Reshaping a nanobody against ribosomal protein uL22

The binder covers a mostly helical surface of large ribosomal subunit protein uL22 from Ehrlichia ruminantium, where aliphatic and aromatic side chains lie among lysines, aspartates and small polar groups. Every structure and outcome described here is computed, and none has been measured.

Target sequence: MSKVLVEAKGMGLRSTPYKLNLVADLIRGKPVSVAVMYLKFCKKKSARYISKVLKSAIANAQANYSVDVDNLYIKEVLVGKSFSLRRIHARARGKACRVYKHYGNVIIKLFERV

Starting nanobody: EVQLVESGGGLVQPGGSLTLSCAASGSNFKFSIMAWYRQAPGKKRELVAGIDSKRLPYYADSVKGRFTISRDNAKNSVYLQMNSLRAEDTAVYYCAVMTFYGDFYEHWGQGTLVTVSS

Computed backbone of the complex, before any changes:
Amino acid sequence: MSKVLVEAKGMGLRSTPYKLNLVADLIRGKPVSVAVMYLKFCKKKSARYISKVLKSAIANAQANYSVDVDNLYIKEVLVGKSFSLRRIHARARGKACRVYKHYGNVIIKLFERV
Amino acid sequence: EVQLVESGGGLVQPGGSLTLSCAASGSNFKFSIMAWYRQAPGKKRELVAGIDSKRLPYYADSVKGRFTISRDNAKNSVYLQMNSLRAEDTAVYYCAVMTFYGDFYEHWGQGTLVTVSS
């Protein structure tokens, strides 16, 4: 089992864990270069969040270890629930409606494979 | 600093072919992803094809089977062979490089116009 080289976290992302995980599945186990391209082609909002976390993980690897990005692979993409905020929105004729705002967390772990 | 120069655009009949070239200078591209984007008038810029440093290509669905991306790491160049061109391929094509060395950001060229018309 390859050792994790670096990780990056995106906390409190304005997306549900379900939506974040759908995008995370696109990149699990892939070379970093492939993952970046898949996220660029993905039109989903969560791809923007995950792309930012991935870019941070790559930058950490380069800053701390001088690694060849071509040898970086995605070891894990962990998706979890952060928190939910309840909101009350007026909808029609004085009837209030609860709207839940969901936040998720993403952790991306990279490893180097020669 | 990265500089990108696109070439090879022009006017072509439907069904025709063009080869776009992009020469990059100013940095080491060993760690880069090279790509082609296009922007038609009144539309958002879209990713057409990309290729990593190990020459693994990726294509938008609209161009699969018609376009081929390649790169020459010794020349720091990327190429887009466009076959079976259609009117909807008319756009300004931009070369892009995403670097992971030092700074993590995309670099863009000035673009080359491709017009496909009867």
């Amino acid at each position: 089992m390859s050792k994790v080289l670096v990780e990056a976290k995106g906390m409190g992302l304005r997306s549900t864990p379900y939506k974040l995980n759908l995008v995370a599945d696109l990149i699990r186990g892939k070379p970093v270069s492939v993952a970046v391209m898949y996220l660029k082609f993905c039109k989903k909002k969560s791809a923007r969040y995950i792309s930012k976390v991935l870019k941070s993980a790559i930058a950490n690897a380069q800053a701390n270890y001088s690694v060849d990005v071509d040898n970086l692979y995605i070891k894990e993409v962990l998706v979890g629930k952060s928190f939910s905020l309840r909101r009350i929105h007026a909808r029609a004729r004085g009837k209030a409606c609860r709207v839940y705002k969901h936040y998720g967390n993403v952790i991306i772990k990279l490893f180097e494979r020669v | 600093e990265v500089q990108l120069v696109e070439s090879g655009g022009g006017l072509v009949q439907p069904g025709g072919s063009l080869t776009l070239s992009c020469a990059a200078s100013g940095s080491n591209f060993k760690f880069s992803i090279m790509a082609w984007y296009r922007q038609a008038p009144g539309k958002k810029r879209e990713l057409v094809a990309g290729i990593d440093s190990k020459r693994l290509p990726y294509y938008a669905d609209s161009v699969k089977g018609r376009f081929t991306i390649s790169r020459d790491n010794a020349k720091n160049s990327v190429y887009l062979q466009m076959n079976s061109l259609r009117a909807e391929d008319t756009a300004v094509y931009y070369c892009a490089v995403m670097t992971f060395y030092g700074d993590f950001y995309e670099h863009w060229g000035q673009g080359t116009l491709v017009t496909v018309s009867s």

Numbering runs sequentially along each chain and follows no antibody scheme. CDR1, CDR2 and CDR3 are the nanobody's binding loops. Each design is built on and compared with the reference, the best design so far, which is initially the starting nanobody.

Problem 1. What follows from I51L/F100Q, in CDR2 and CDR3?

Solution. The design comes out level in the prediction, so the reference stays. Binder position 51 has no stable target contact either way. Phe100 lies against target Val69 and forms a backbone hydrogen bond with target Gln62, whereas Gln100 bonds to Val69 backbone to backbone, an interaction that needs no particular side chain.

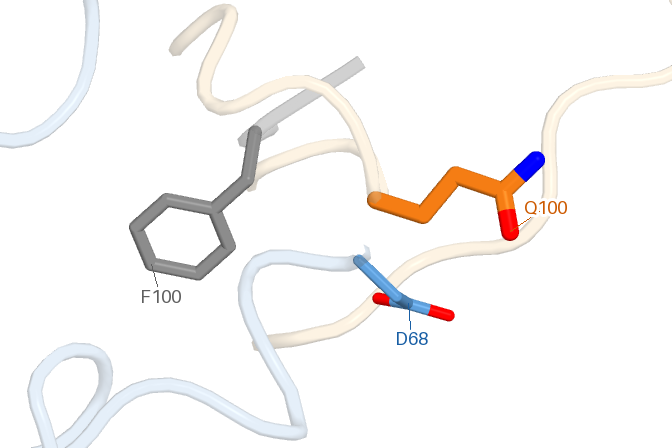
F100Q near target Asp68, with the old side chain gray, the new one orange and target residues blue. Here and below, any dashes link polar atoms that lie close in one sampled model; the discussion ignores those that don't recur across predictions.

Problem 2. How does Y59H/F100Y compare?

Solution. It ties in the prediction and is set aside. Neither residue at CDR2 position 59 steadily engages the target. Tyr100 keeps target Val69 and adds Ser33 but gives up the bond to Gln62, perhaps an even trade.

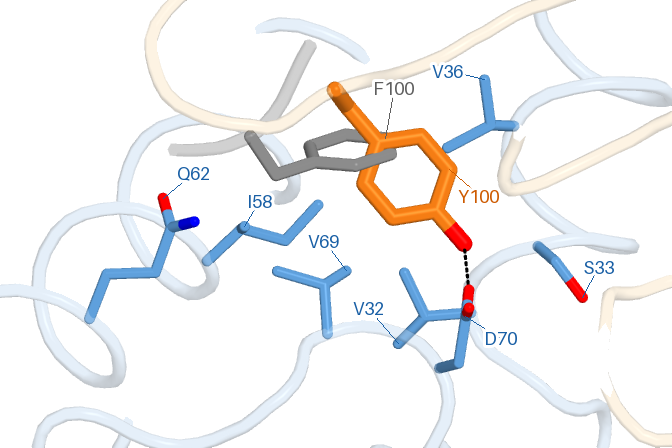
F100Y among target Ser33, Gln62 and Val69.

Problem 3. What does G50Y/K54Y do in CDR2?

Solution. The pair comes out behind in the prediction and is dropped. Binder Gly50 grazes target Met37, and Lys54 grazes target Asp70, Asn71 and Tyr73. With both tyrosines, the binder cannot be placed reliably. Crowding is possible, but no contacts are available to show it.

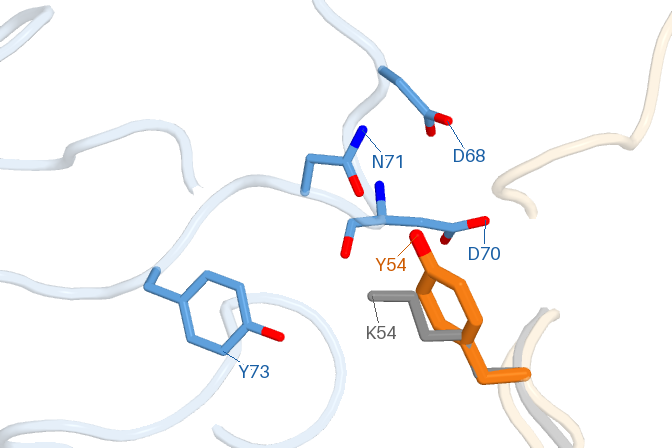
K54Y overlaid on the earlier pose, near target Asp70, Asn71 and Tyr73.

Problem 4. Where does G50A/E106D stand?

Solution. The prediction puts it level, and the reference holds. Ala50, like glycine, only brushes target Met37. In CDR3, the shorter Asp106 loses the salt bridge that Glu106 makes with target Lys40. New contacts from binder Phe100 to target Ser33 and from binder Phe104 to target Val36 may compensate.

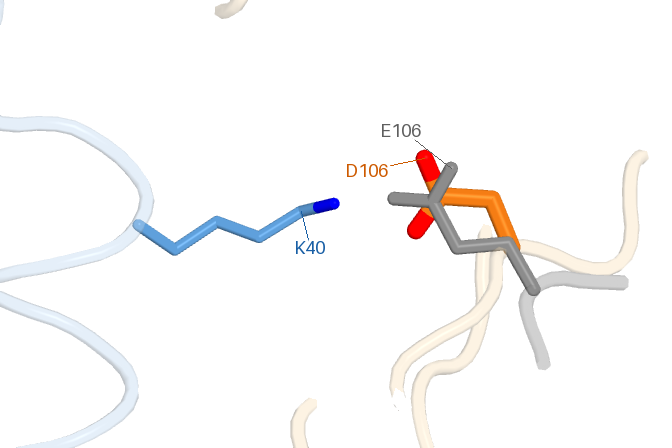
E106D beside target Lys40.

Problem 5. What happens with Y101F/E106D, both in CDR3?

Solution. This design falls behind in the prediction and is discarded. In the reference, Tyr101 has no lasting contact and Glu106 pairs with target Lys40. The variant has no dependable pose, so contacts cannot explain the result. E106D is tolerated alongside G50A, which casts suspicion on Y101F or the combination.

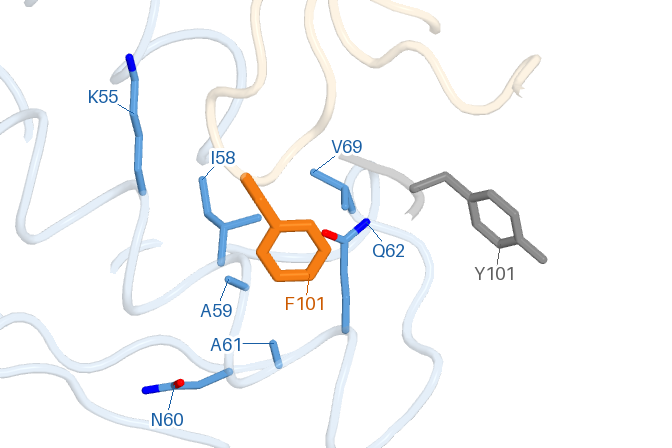
Y101F overlaid on the earlier pose, near target Ile58, Ala59 and Gln62.

Problem 6. How does CDR3 respond to F100W/F104L?

Solution. The predicted result is a draw, and neither change is kept. The larger Trp100 rests on target Asp68 instead of Val69. Leu104 keeps the contact of Phe104 with target Lys55 and exchanges Ile58 for Val36, one nonpolar partner for another.

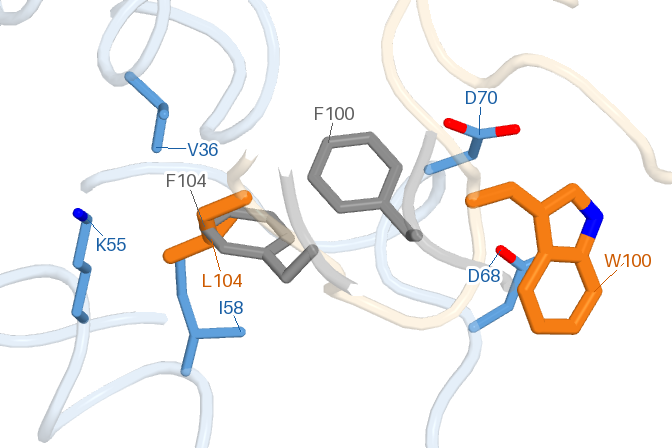
F100W/F104L with target Val36, Lys55, Ile58 and Asp68.

Problem 7. What comes of K54H/F104Q?

Solution. It finishes even in the prediction, leaving the reference in place. His54 hydrogen-bonds to target Ser33, where Lys54 only skims the surface. Polar Gln104 gives up target Lys55 and Ile58. The binder also shifts, bringing its Leu56 onto target Val34 and its Ile33 off target Ser33, so gains may offset losses.

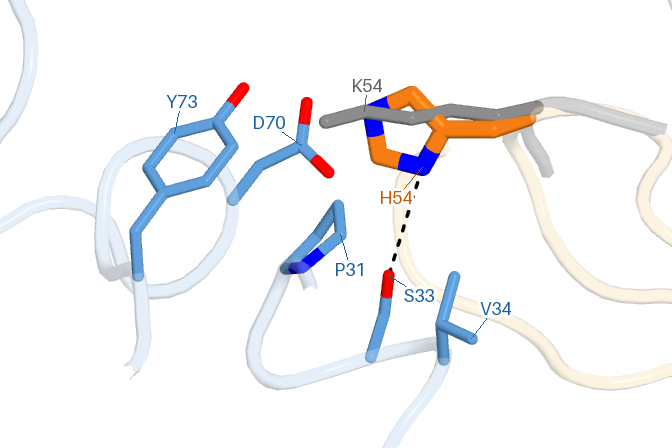
K54H near target Ser33, Val34, Asp70 and Tyr73.

Problem 8. How does F31R/I33F fare in CDR1?

Solution. It comes out behind in the prediction and is not kept. In the reference, binder Phe31 lies on target Asp68, and binder Ile33 on target Ser33 and Met37. The variant's placement is uncertain. A ring may fit poorly where isoleucine sits, but neither change is tested alone.

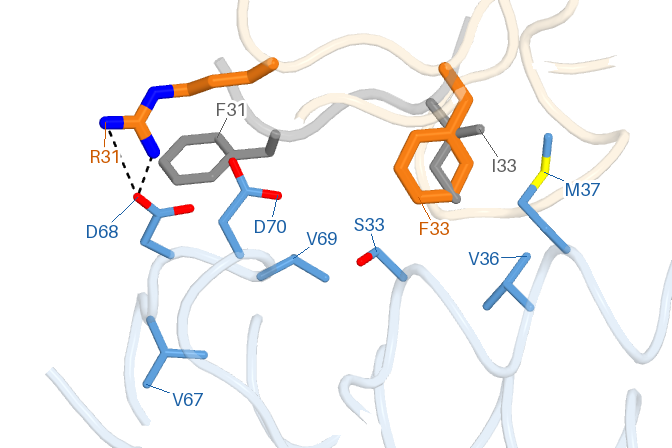
F31R/I33F with target Ser33, Met37 and Asp68.

Problem 9. What is the effect of Y58L/F104W, in CDR2 and CDR3?

Solution. The design comes out ahead in the prediction and becomes the reference. Tyr58 meets only target Tyr38, while Leu58 also reaches Met37 and Phe41. Trp104 retains target Lys55 and Ile58 and adds Val36. Binder Lys30 gains a salt bridge with target Asp70. The branched leucine and broad indole plausibly cover nonpolar surface more fully, though their contributions cannot be separated.

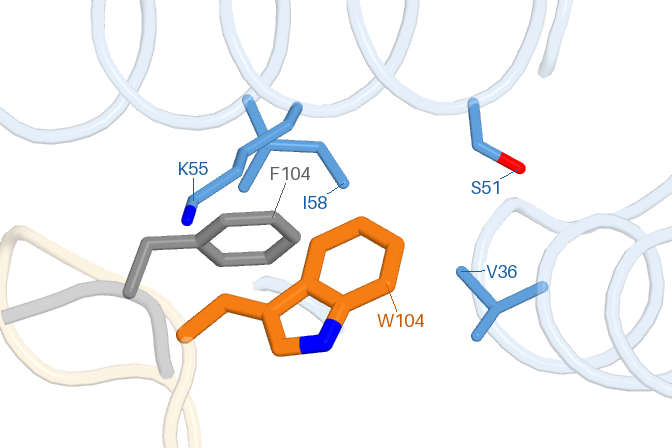
F104W among target Val36, Ser51, Lys55 and Ile58.

Problem 10. Where does L58D/F100L land?

Solution. It lands behind in the prediction, and both changes are dropped. Asp58 touches target Val34 and hydrogen-bonds to Tyr38 but leaves Met37 and Phe41. Leu100 keeps target Val36 and Val69 without the backbone bond to Gln62. Neighbouring contacts rearrange too, with binder Arg45 replacing Leu47 on target Phe41. Placing a charge at a greasy patch is a likely cost.

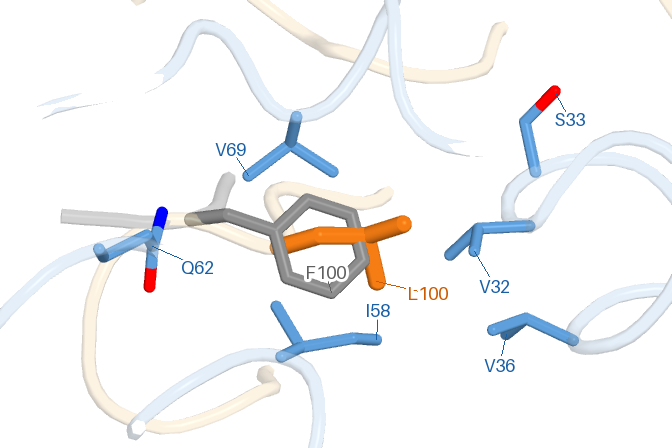
F100L near target Val36, Gln62 and Val69.

Problem 11. What results from D52N/G102V, in CDR2 and CDR3?

Solution. The prediction puts it ahead, so both changes carry forward. Neutral Asn52 hydrogen-bonds to target Ser33 just as Asp52 does. Gly102 brushes target Gln62, and Val102 has no consistent partner. These contacts do not explain the gain.

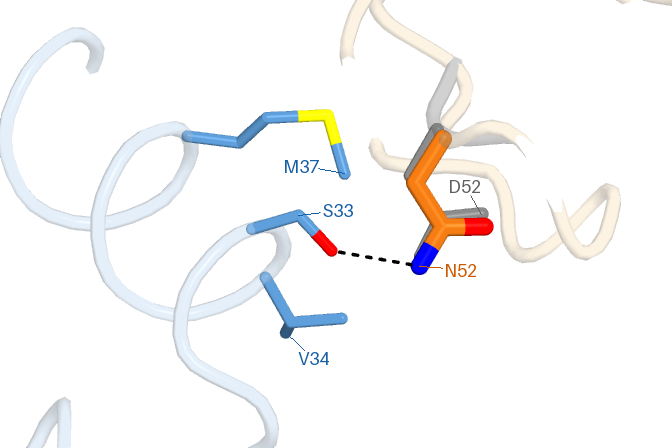
D52N beside target Ser33, Val34 and Met37.

Problem 12. How does K30R/K54R, in CDR1 and CDR2, compare?

Solution. It runs level in the prediction and is not adopted. Lys30 bridges to target Asp68 and Asp70, but Arg30 only to Asp68. Arg54 turns a glancing contact into hydrogen bonds with target Asn71, Tyr73 and the Asp70 backbone. Both changes preserve charge, and their effects may cancel.

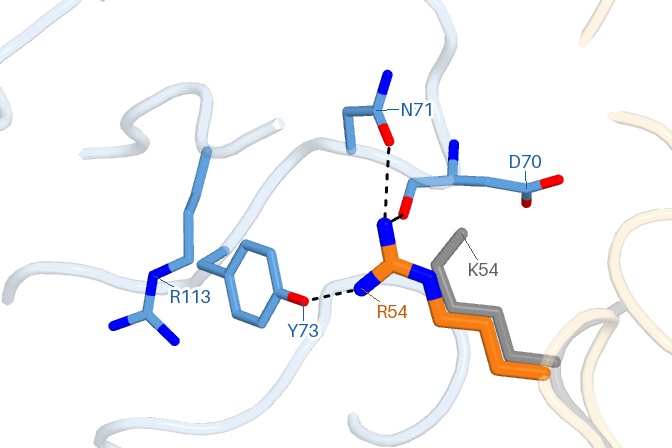
K54R with target Asp70, Asn71 and Tyr73.

Problem 13. What does F100L/Y101G do in CDR3?

Solution. This design comes out far ahead in the prediction and is the new reference. Phe100 covers target Val36, Ile58 and Val69, whereas Leu100 sits on target Ser33 and Val69. Tyr101 grazes target Gln62, and Gly101 also lightly meets Ile58, Ala59 and Val69. Binder Val102 now settles on target Ala59 and makes a backbone hydrogen bond to Gln62, while binder Lys54 bonds to the target Asp70 backbone.

Removing the rings may let the loop lie closer to the helix. F100L also appears in a losing design, so it cannot be credited alone.

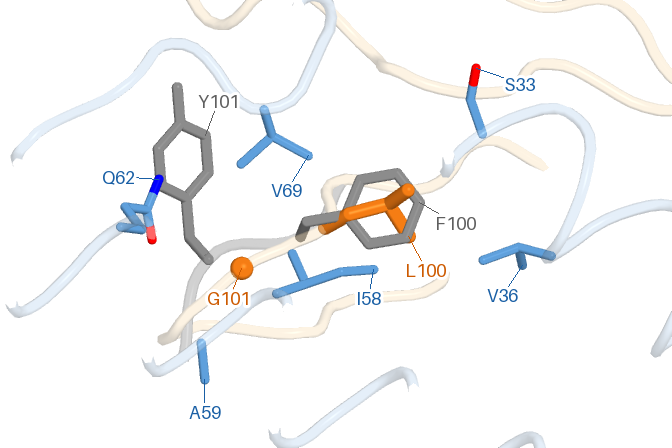
F100L/Y101G among target Ser33, Ala59, Gln62 and Val69.

Problem 14. What follows from N52D/V102P?

Solution. The pair ends up behind in the prediction, so the reference stays. Asp52 still bonds to target Ser33. Pro102 loses the contacts of Val102 with target Ala59 and Ala63 and its backbone bond to Gln62, possibly because proline restricts the backbone and lacks an amide hydrogen. CDR1 also loses contacts with target Ser33, Asp68 and Asp70, and gains at binder Lys54 and Trp104 apparently fail to compensate.

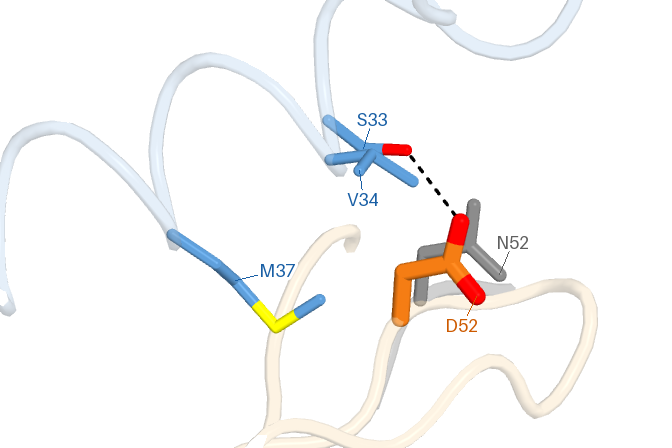
N52D beside target Ser33, Val34 and Met37.

Problem 15. How does CDR1 respond to N28T/K30R?

Solution. The prediction shows a tie, and neither change is kept. Binder position 28 has no stable contact before or after. Arg30 reproduces the lysine's salt bridges with target Asp68 and Asp70, suggesting that either positive side chain serves.

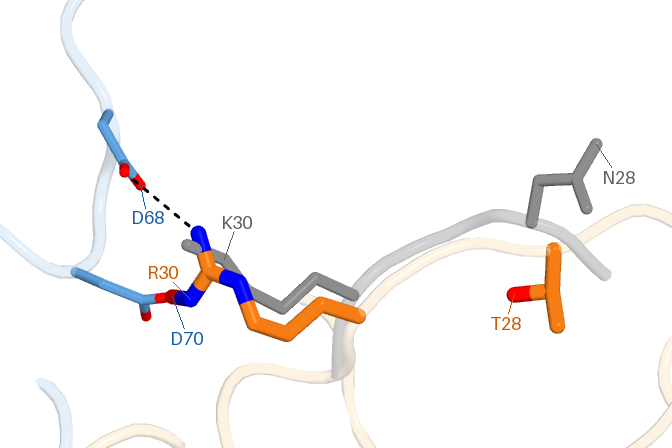
N28T/K30R with target Asp68 and Asp70.

Problem 16. Where does S32N/L56Y, in CDR1 and CDR2, stand?

Solution. It comes out ahead in the prediction, and both changes are kept. Asn32 preserves the serine's hydrogen bond to target Asp70, and Tyr56 rests on target Val34 as leucine does. The fit may be closer, but the unchanged partners leave the gain unexplained.

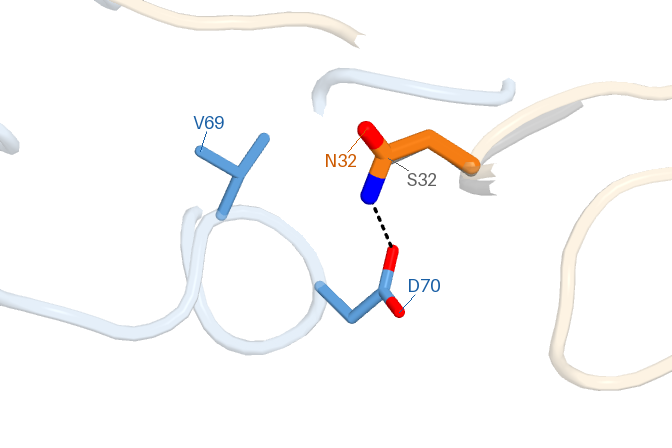
S32N near target Val69 and Asp70.

The best design overall carries S32N/D52N/L56Y/Y58L/F100L/Y101G/G102V/F104W. It comes out far ahead of the start in the prediction, with a confidently modelled interface.

Final nanobody: EVQLVESGGGLVQPGGSLTLSCAASGSNFKFNIMAWYRQAPGKKRELVAGINSKRYPLYADSVKGRFTISRDNAKNSVYLQMNSLRAEDTAVYYCAVMTLGVDWYEHWGQGTLVTVSS

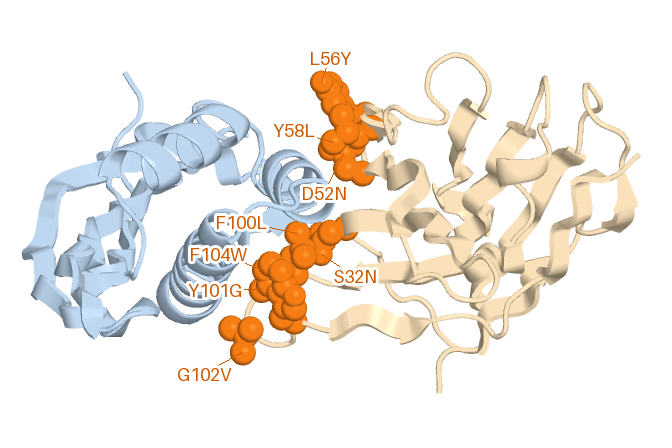
The final complex, with the target pale blue, the binder pale orange and side chains that differ from the start as orange spheres.

The predictions favor a nonpolar core. Binder Leu58 covers target Met37, Tyr38 and Phe41, and binder Tyr56 covers target Val34. Binder Ile33, Met98, Leu100 and Trp104 gather around target Val36, with the large indole extending to target Lys55 and Ile58. The binder's Leu100 and Gly101 are favored as a pair, apparently letting its Val102 reach target Ala59, Gln62 and Ala63.

Around this core, the predictions favor a positive side chain at binder position 30 for target Asp68 and Asp70, and hydrogen-bonding groups at binder positions 32 and 53 for Asp70. Binder Asn52 pairs with target Ser33, while binder Tyr37 and Glu106 engage target Lys40. Changes to avoid, each seen only as part of a pair, include aspartate at binder position 58, proline at 102, and bulky rings at 33 or 50.